Nanobody variants against a DNA alkylation repair enzyme

A histidine sits among acidic side chains on a largely helical face of a DNA alkylation repair enzyme from Brevibacillus centrosporus. That face is the target, and the binder is a nanobody. All structures and binding outcomes here are computed predictions rather than experimental measurements.

Target sequence: MTVDEVMQKLEEMGTEQTKKTFLRHGAKEPFFGVRVGDMKKLVKEVKRDQELAREWIHSEEEMIAACGWNTYSNYLSITPDEKLDLDEIKSLLQLIQNTIHSERNRVRYTMNQFVIAVGAYVSAMHHEAVDVAARIGAVRVDMGQTACKVPLATEYIKKIEERGKIGHKKKTCIC

Starting nanobody: QVQLQESGGGLVQPGGSLRLSCAASGTTRPLPLLGWYRQAPGKERELVASIDVRRTPFYAESVEGRFTISRDNVKNTLYLQMNSLKPEDTAMYYCRDFIRDSWGQGTQVTVSS

The two are predicted to dock like this:
Amino acid sequence: MTVDEVMQKLEEMGTEQTKKTFLRHGAKEPFFGVRVGDMKKLVKEVKRDQELAREWIHSEEEMIAACGWNTYSNYLSITPDEKLDLDEIKSLLQLIQNTIHSERNRVRYTMNQFVIAVGAYVSAMHHEAVDVAARIGAVRVDMGQTACKVPLATEYIKKIEERGKIGHKKKTCIC
Amino acid sequence: QVQLQESGGGLVQPGGSLRLSCAASGTTRPLPLLGWYRQAPGKERELVASIDVRRTPFYAESVEGRFTISRDNVKNTLYLQMNSLKPEDTAMYYCRDFIRDSWGQGTQVTVSS
């Protein structure tokens, strides 16, 4: 399935009923009005297709963009550096540096996690990630009623560096 | 299929300016991430600048402040304004759609006195 076909399918799957339900529970425009279960099914298919995750990063839909960033970060954690598009990663780090504090709430969280993932897993881009982490500083995200904290990317990357783990890839993703 | 066509290259003197264009066809949606690369003789192709669909740019350090990337999402066209050109900017310049890994054929820029 091509990226264009998936994006069109997301638009067709959305319903006004589902959109109204999301708005009543605090979701913010814009979004497709697609059920979470249907979105998760597409995300699982996309984890094998990096092209779609990379498209989703640039979506105006908050949930889709956040999924795109998260999926790319997971890909970084399992993929040897020589198979990565370092120019794209460099471009994305700069996009984060320029936009993160004005981004949509969920996207801010996943962008911060992407900086951490680059700094932790991609040796070739470690210094660029540390520089971006320093420039963005603390990232504010409304976590609702959870006790979850938004990590400070510089401190998180530094902890991994102190353990000698920079560039250590995970053995596998969830199958 | 997305097809990319560059134009606007040429011969200029040091300190001069050129504007490159890249027309994208084969899609009705704006392309999410576009960029300019260059390759000088005997060197590897290198990223010069990129810009996403929301018009957030990236510049390589060697061109920052001299080059400006921009895009027209209605025409699906990418631009590179190149000012204060130096002999080391001499290269074949390529347009790239990052997501589909599509490339144009290139346009030559030569900066020589």

Numbering runs sequentially along each chain, with no antibody scheme. The histidine is target H58. Every swap is in the nanobody, and each mutant is built from, and compared with, the best design so far.

1. What does R29S+R54I do? Binder R29, in CDR1, forms salt bridges with target D4 and E55 and touches M7. Binder R54, in CDR2, pairs with target E103 but lies near the like-charged R104. The mutant scores far below the start, and the model cannot place it reliably. Neither new residue can form a salt bridge, a likely cost on this acidic surface, though either swap could be responsible.

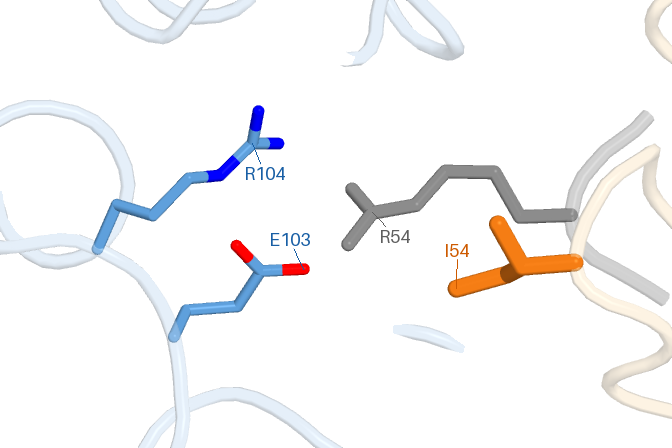
R54I beside target E103 and R104, with the old side chain gray, the new one orange and target residues blue. Each close-up shows one of several predicted models, with close polar atoms joined by dashes; some don't hold up in repeat predictions, and the text doesn't count them.

2. In CDR2, binder T56 touches target L95, while F58 lies across target K90, S91 and Q94. How does T56Q+F58L fare? It is computed to be strongly unfavorable, with no dependable bound structure. Leucine may cover the helix less well than a flat ring, or glutamine may be too long and polar beside L95.

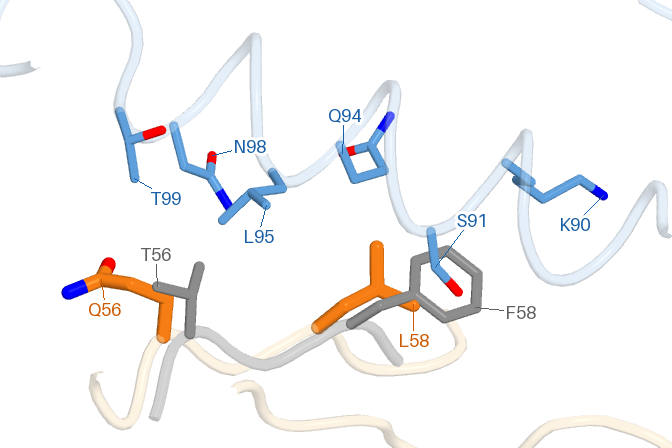
T56Q+F58L with target K90, S91, Q94, L95, N98 and T99.

3. In CDR3, binder R96 pairs with target D85 and sits near the like-charged target R54. Binder F98 rests against target D87 and E88, with a backbone hydrogen bond to target R54. What follows from R96T+F98N? The pair is expected to hurt greatly, and its placement is uncertain. A salt bridge and a broad aromatic surface go together, so their costs cannot be separated.

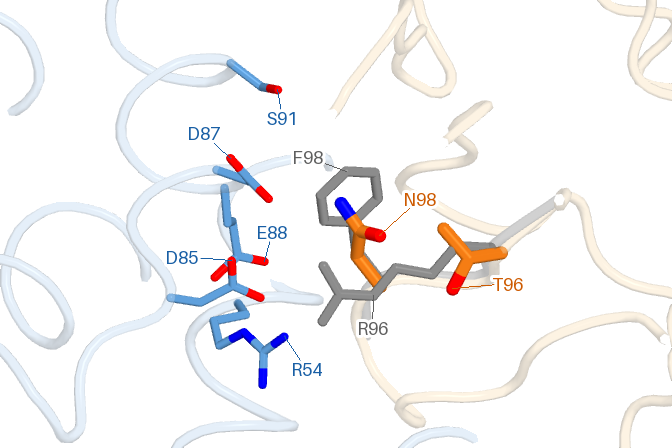
R96T+F98N laid onto the earlier pose, with target R54, D85, D87, E88 and S91.

4. What about F98V alone, replacing the ring that rests on target D87 and E88? It scores far below the start, again without a settled pose. Valine is still hydrophobic and can still make backbone hydrogen bonds, so the ring's size and shape probably matter.

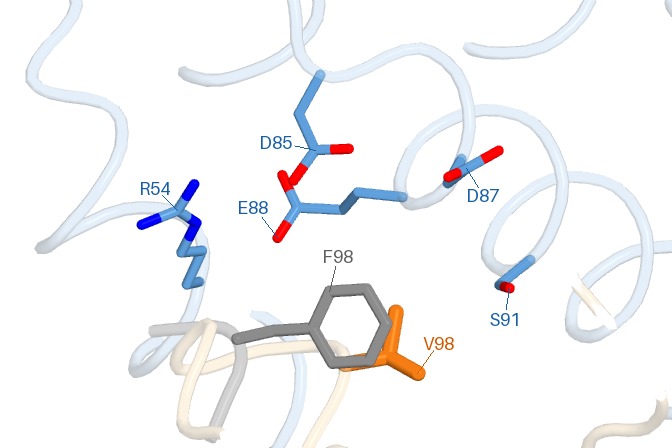
F98V with target R54, D85, D87, E88 and S91.

5. T56V replaces a hydroxyl with a methyl where the binder touches target L95. Which way does the prediction move? The mutant scores above the start and becomes the best design so far. V56 keeps L95 and adds target N98 and T99, although binder L33 loses target H58. Valine has nearly threonine's shape, and its nonpolar surface plausibly suits the neighboring leucine better.

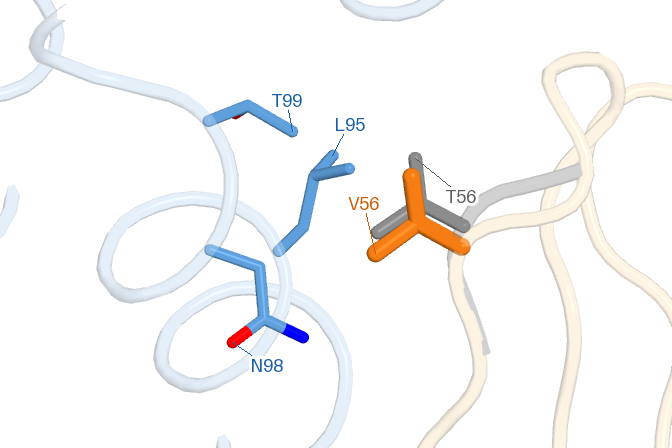
T56V with target L95, N98 and T99.

6. Binder I99, in CDR3, touches target E51 and R54. What is the effect of I99T? The swap is computed to be favorable and is carried forward with T56V. Threonine keeps both contacts and adds target E55. A smaller, polar side chain probably sits more comfortably among these charged groups.

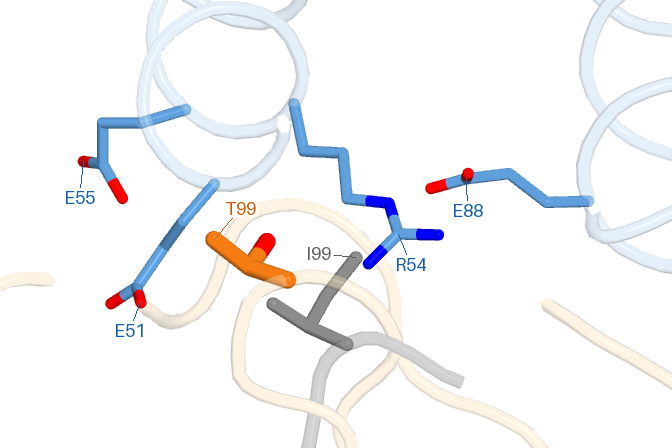
I99T with target E51, R54, E55 and E88.

7. Binder R29 now pairs with target D4, and F98 retains its contacts with target R54, D87 and E88. How does R29M+F98E compare? It scores far below the best design so far, and no trustworthy complex emerges. Methionine cannot pair with D4, and glutamate would bring negative charge close to two target carboxylates. Either could account for the drop.

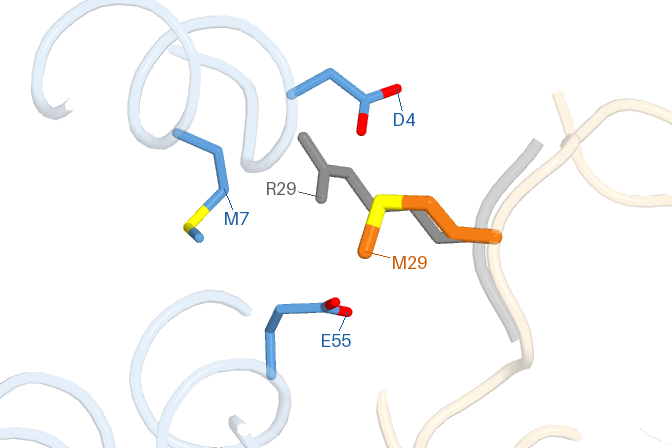
R29M laid onto the earlier pose, with target D4, M7 and E55.

8. Binder L31, in CDR1, has no consistent contact with the target. What does L31P change? The score stays about level, and the swap is not kept. Proline makes no lasting contact either, and the loop apparently tolerates its rigidity.

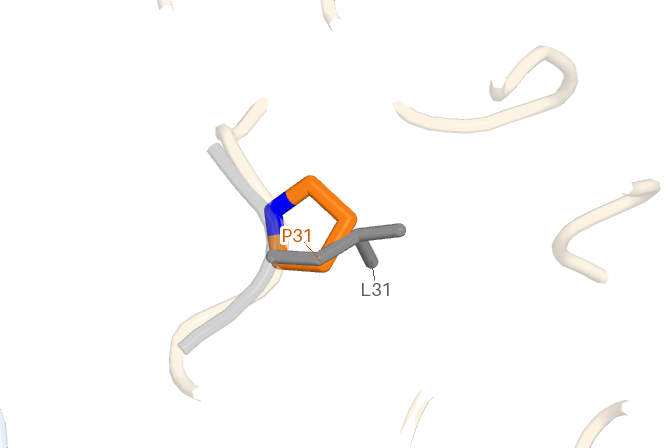
L31P, with no target residue close enough to be drawn.

9. In CDR3, binder R96 pairs with target D85 near target R54, and binder R100 pairs with target E51 and E55. What happens with R96S+R100Q? The mutant is computed to be highly unfavorable, and its position on the target is unresolved. Any relief from repulsion by target R54 seems outweighed by the lost salt bridges, though neither arginine is tested alone.

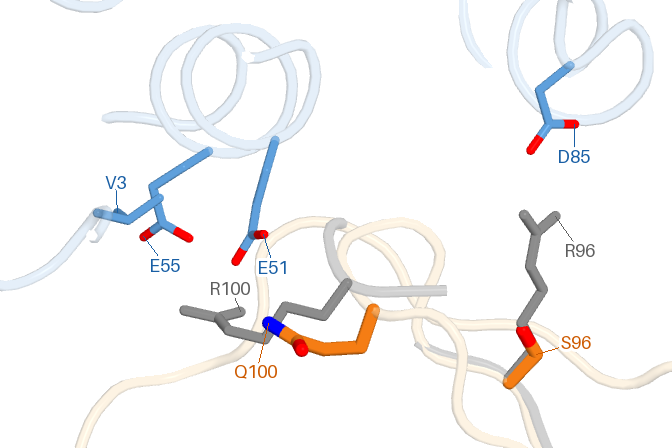
R96S+R100Q laid onto the earlier pose, with target V3, E51, E55 and D85.

10. V53I adds one carbon to a CDR2 residue that touches target H58. What is the result? The prediction is essentially unchanged, and valine stays. Isoleucine only grazes H58, so the extra carbon appears to add no useful packing.

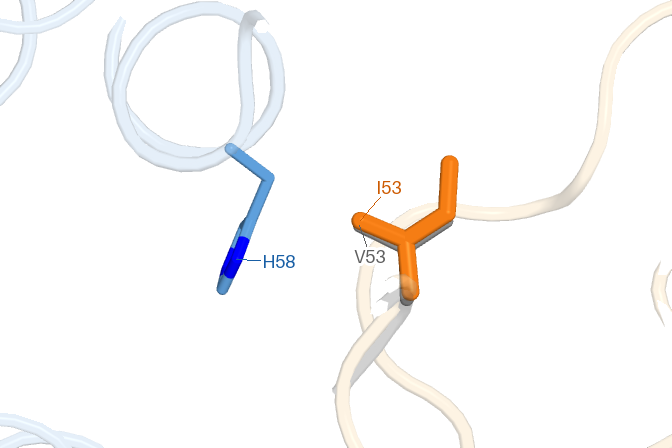
V53I beside target H58.

11. Binder S50, in CDR2, hydrogen-bonds to target S91. How does S50F score? It falls far below the best design so far and cannot be docked with confidence. Phenylalanine gives up the hydrogen bond and probably crowds a space suited to a small residue.

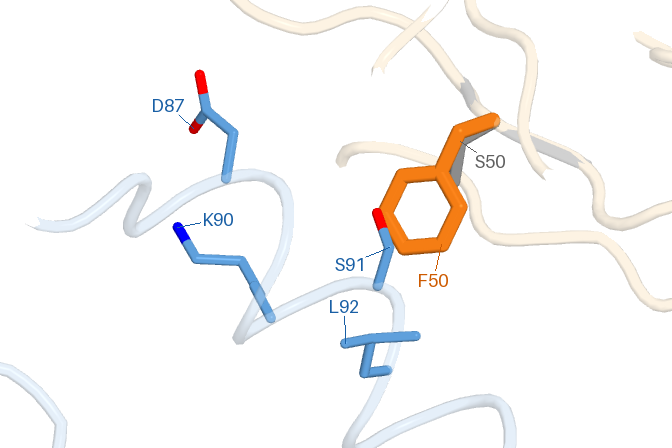
S50F laid onto the earlier pose, with target D87, K90, S91 and L92.

12. Binder P57, in CDR2, brushes target Q94 and N98, while binder T99 touches target E51, R54 and E55. What does P57T+T99I do? It is expected to hurt badly. T57 makes the same faint contacts, and I99 loses E55. Undoing the favorable swap of mutant 6 probably contributes, but losing proline's constraint on the loop may matter too.

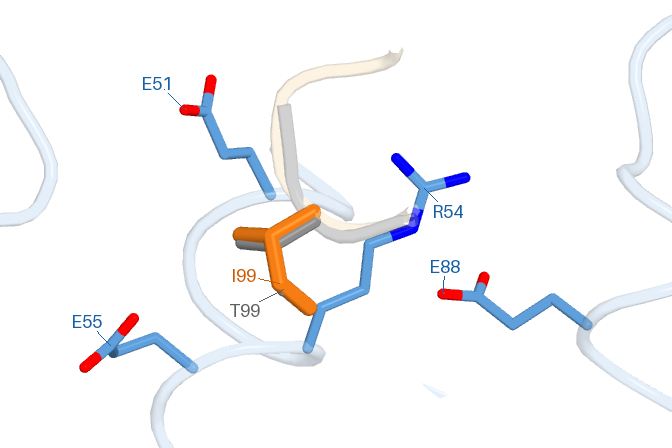
T99I with target E51, R54, E55 and E88.

13. R29N+F98Y alters the arginine paired with target D4 and the ring resting on target D87 and E88. Where does it land? It scores far below the best design so far. N29 has no persistent contact, while Y98 keeps E88 and the backbone bond to target R54 but loses D87. The missing charge, the added hydroxyl or both may be responsible.

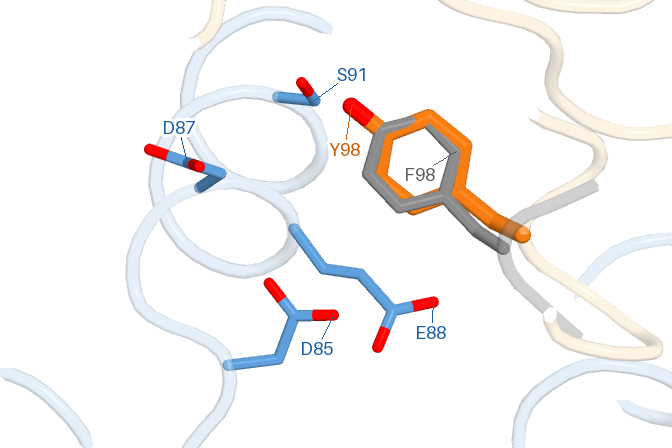
F98Y with target D85, D87, E88 and S91.

14. Binder P32, in CDR1, touches target E55 and H58, while binder D52, in CDR2, only skims target H58 and L95. What comes of P32L+D52S? The pair is expected to help, and this mutant becomes the best design so far. L32 keeps both contacts, S52 settles against L95, and binder L33 gains target S91. Binder V56 loses target T99, and binder R100 loses its salt bridge to E55. Leucine may cover the histidine better, and serine removes a charge beside nonpolar L95, but the credit cannot be divided.

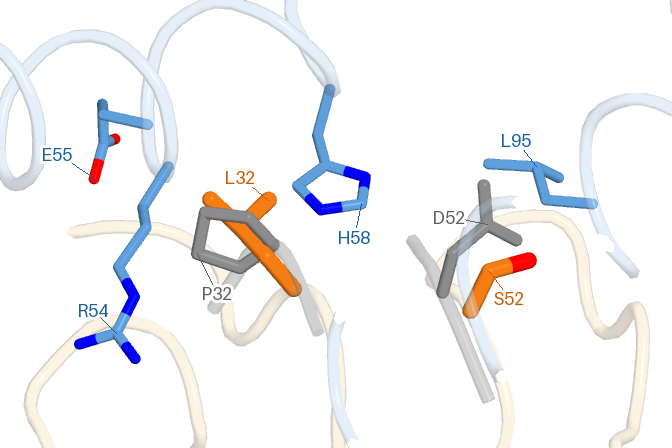
P32L+D52S with target R54, E55, H58 and L95.

15. Binder S52 now touches target L95, and P57 lightly meets target Q94. How does S52T+P57L fare? It is computed to be strongly unfavorable. T52 touches both L95 and target H58, and L57 still just brushes Q94, but binder F58 loses target S91. The added bulk or the loss of proline may shift CDR2, though these contacts do not readily explain so large a drop.

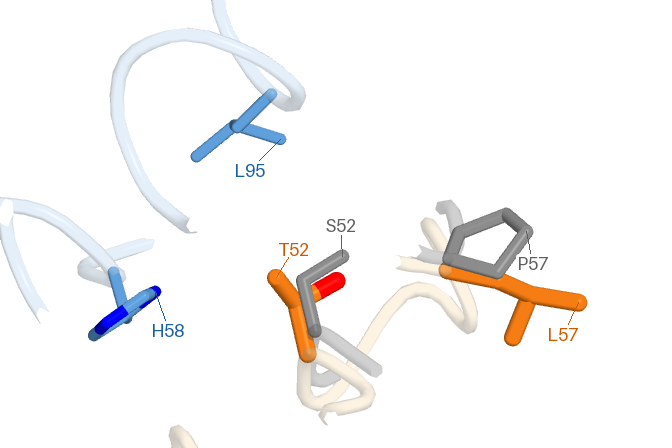
S52T+P57L with target H58 and L95.

16. Binder L32 lies against target E55 and H58. What does L32I, a swap between isomers, do? It scores far below the best design so far. I32 keeps H58 but loses E55, and binder S52 loses target L95. Binder L33 gains target E88, V53 meets H58, and R96 moves away from target R54. Branching next to the backbone probably fits poorly here and shifts the surrounding interface.

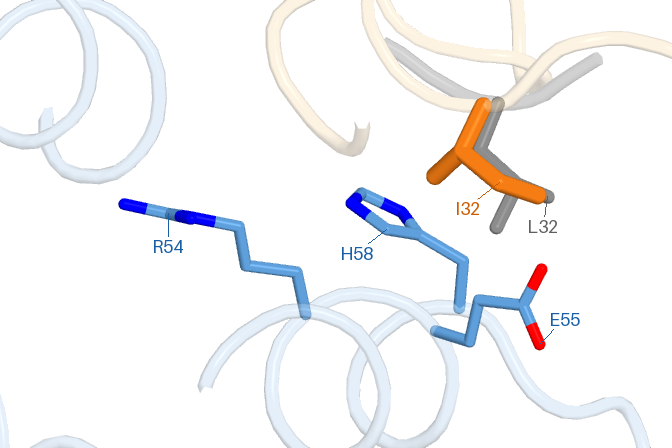
L32I with target R54, E55 and H58.

The best design overall is mutant 14, carrying P32L+D52S+T56V+I99T. It scores far above the start, and its interface is predicted with confidence.

Final nanobody: QVQLQESGGGLVQPGGSLRLSCAASGTTRPLLLLGWYRQAPGKERELVASISVRRVPFYAESVEGRFTISRDNVKNTLYLQMNSLKPEDTAMYYCRDFTRDSWGQGTQVTVSS

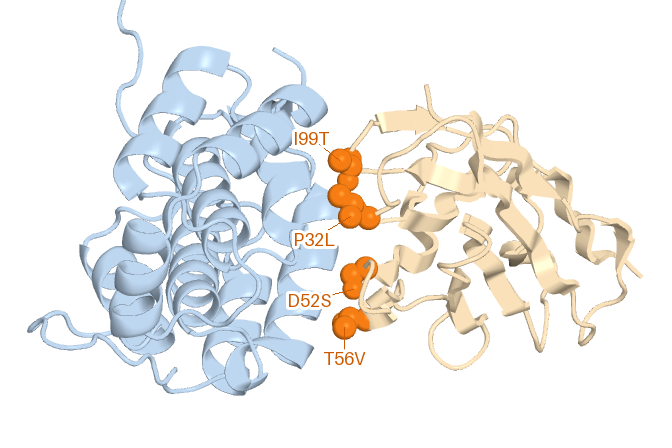
The whole final complex, with the target pale blue, the binder pale orange and side chains that differ from the start as orange spheres.

The predictions favor a binder that meets this target's acidic groups with arginines: binder R29 at target D4 and E55, R54 at E103, and R96 at D85. They favor phenylalanine at binder 98, over target D87 and E88, and retain another at binder 58, over K90, S91 and Q94. Support for the arginines and F58 comes only from paired swaps. Framework Y37 and L47 also contact target D87 but are never varied.

Elsewhere, the predictions favor a close fit: serine at binder 50 for target S91, valine at 56 for L95 and N98, and threonine at 99 beside target R54. Leucine at binder 32, against E55 and H58, is favored together with serine at 52, against L95. Positions 31 and 53 tolerate the swaps tried. The predictions argue against a bulky residue at 50, isoleucine at 32 and a small side chain at 98. They also suggest caution in removing the arginines or P57, since every mutant that does so scores far lower.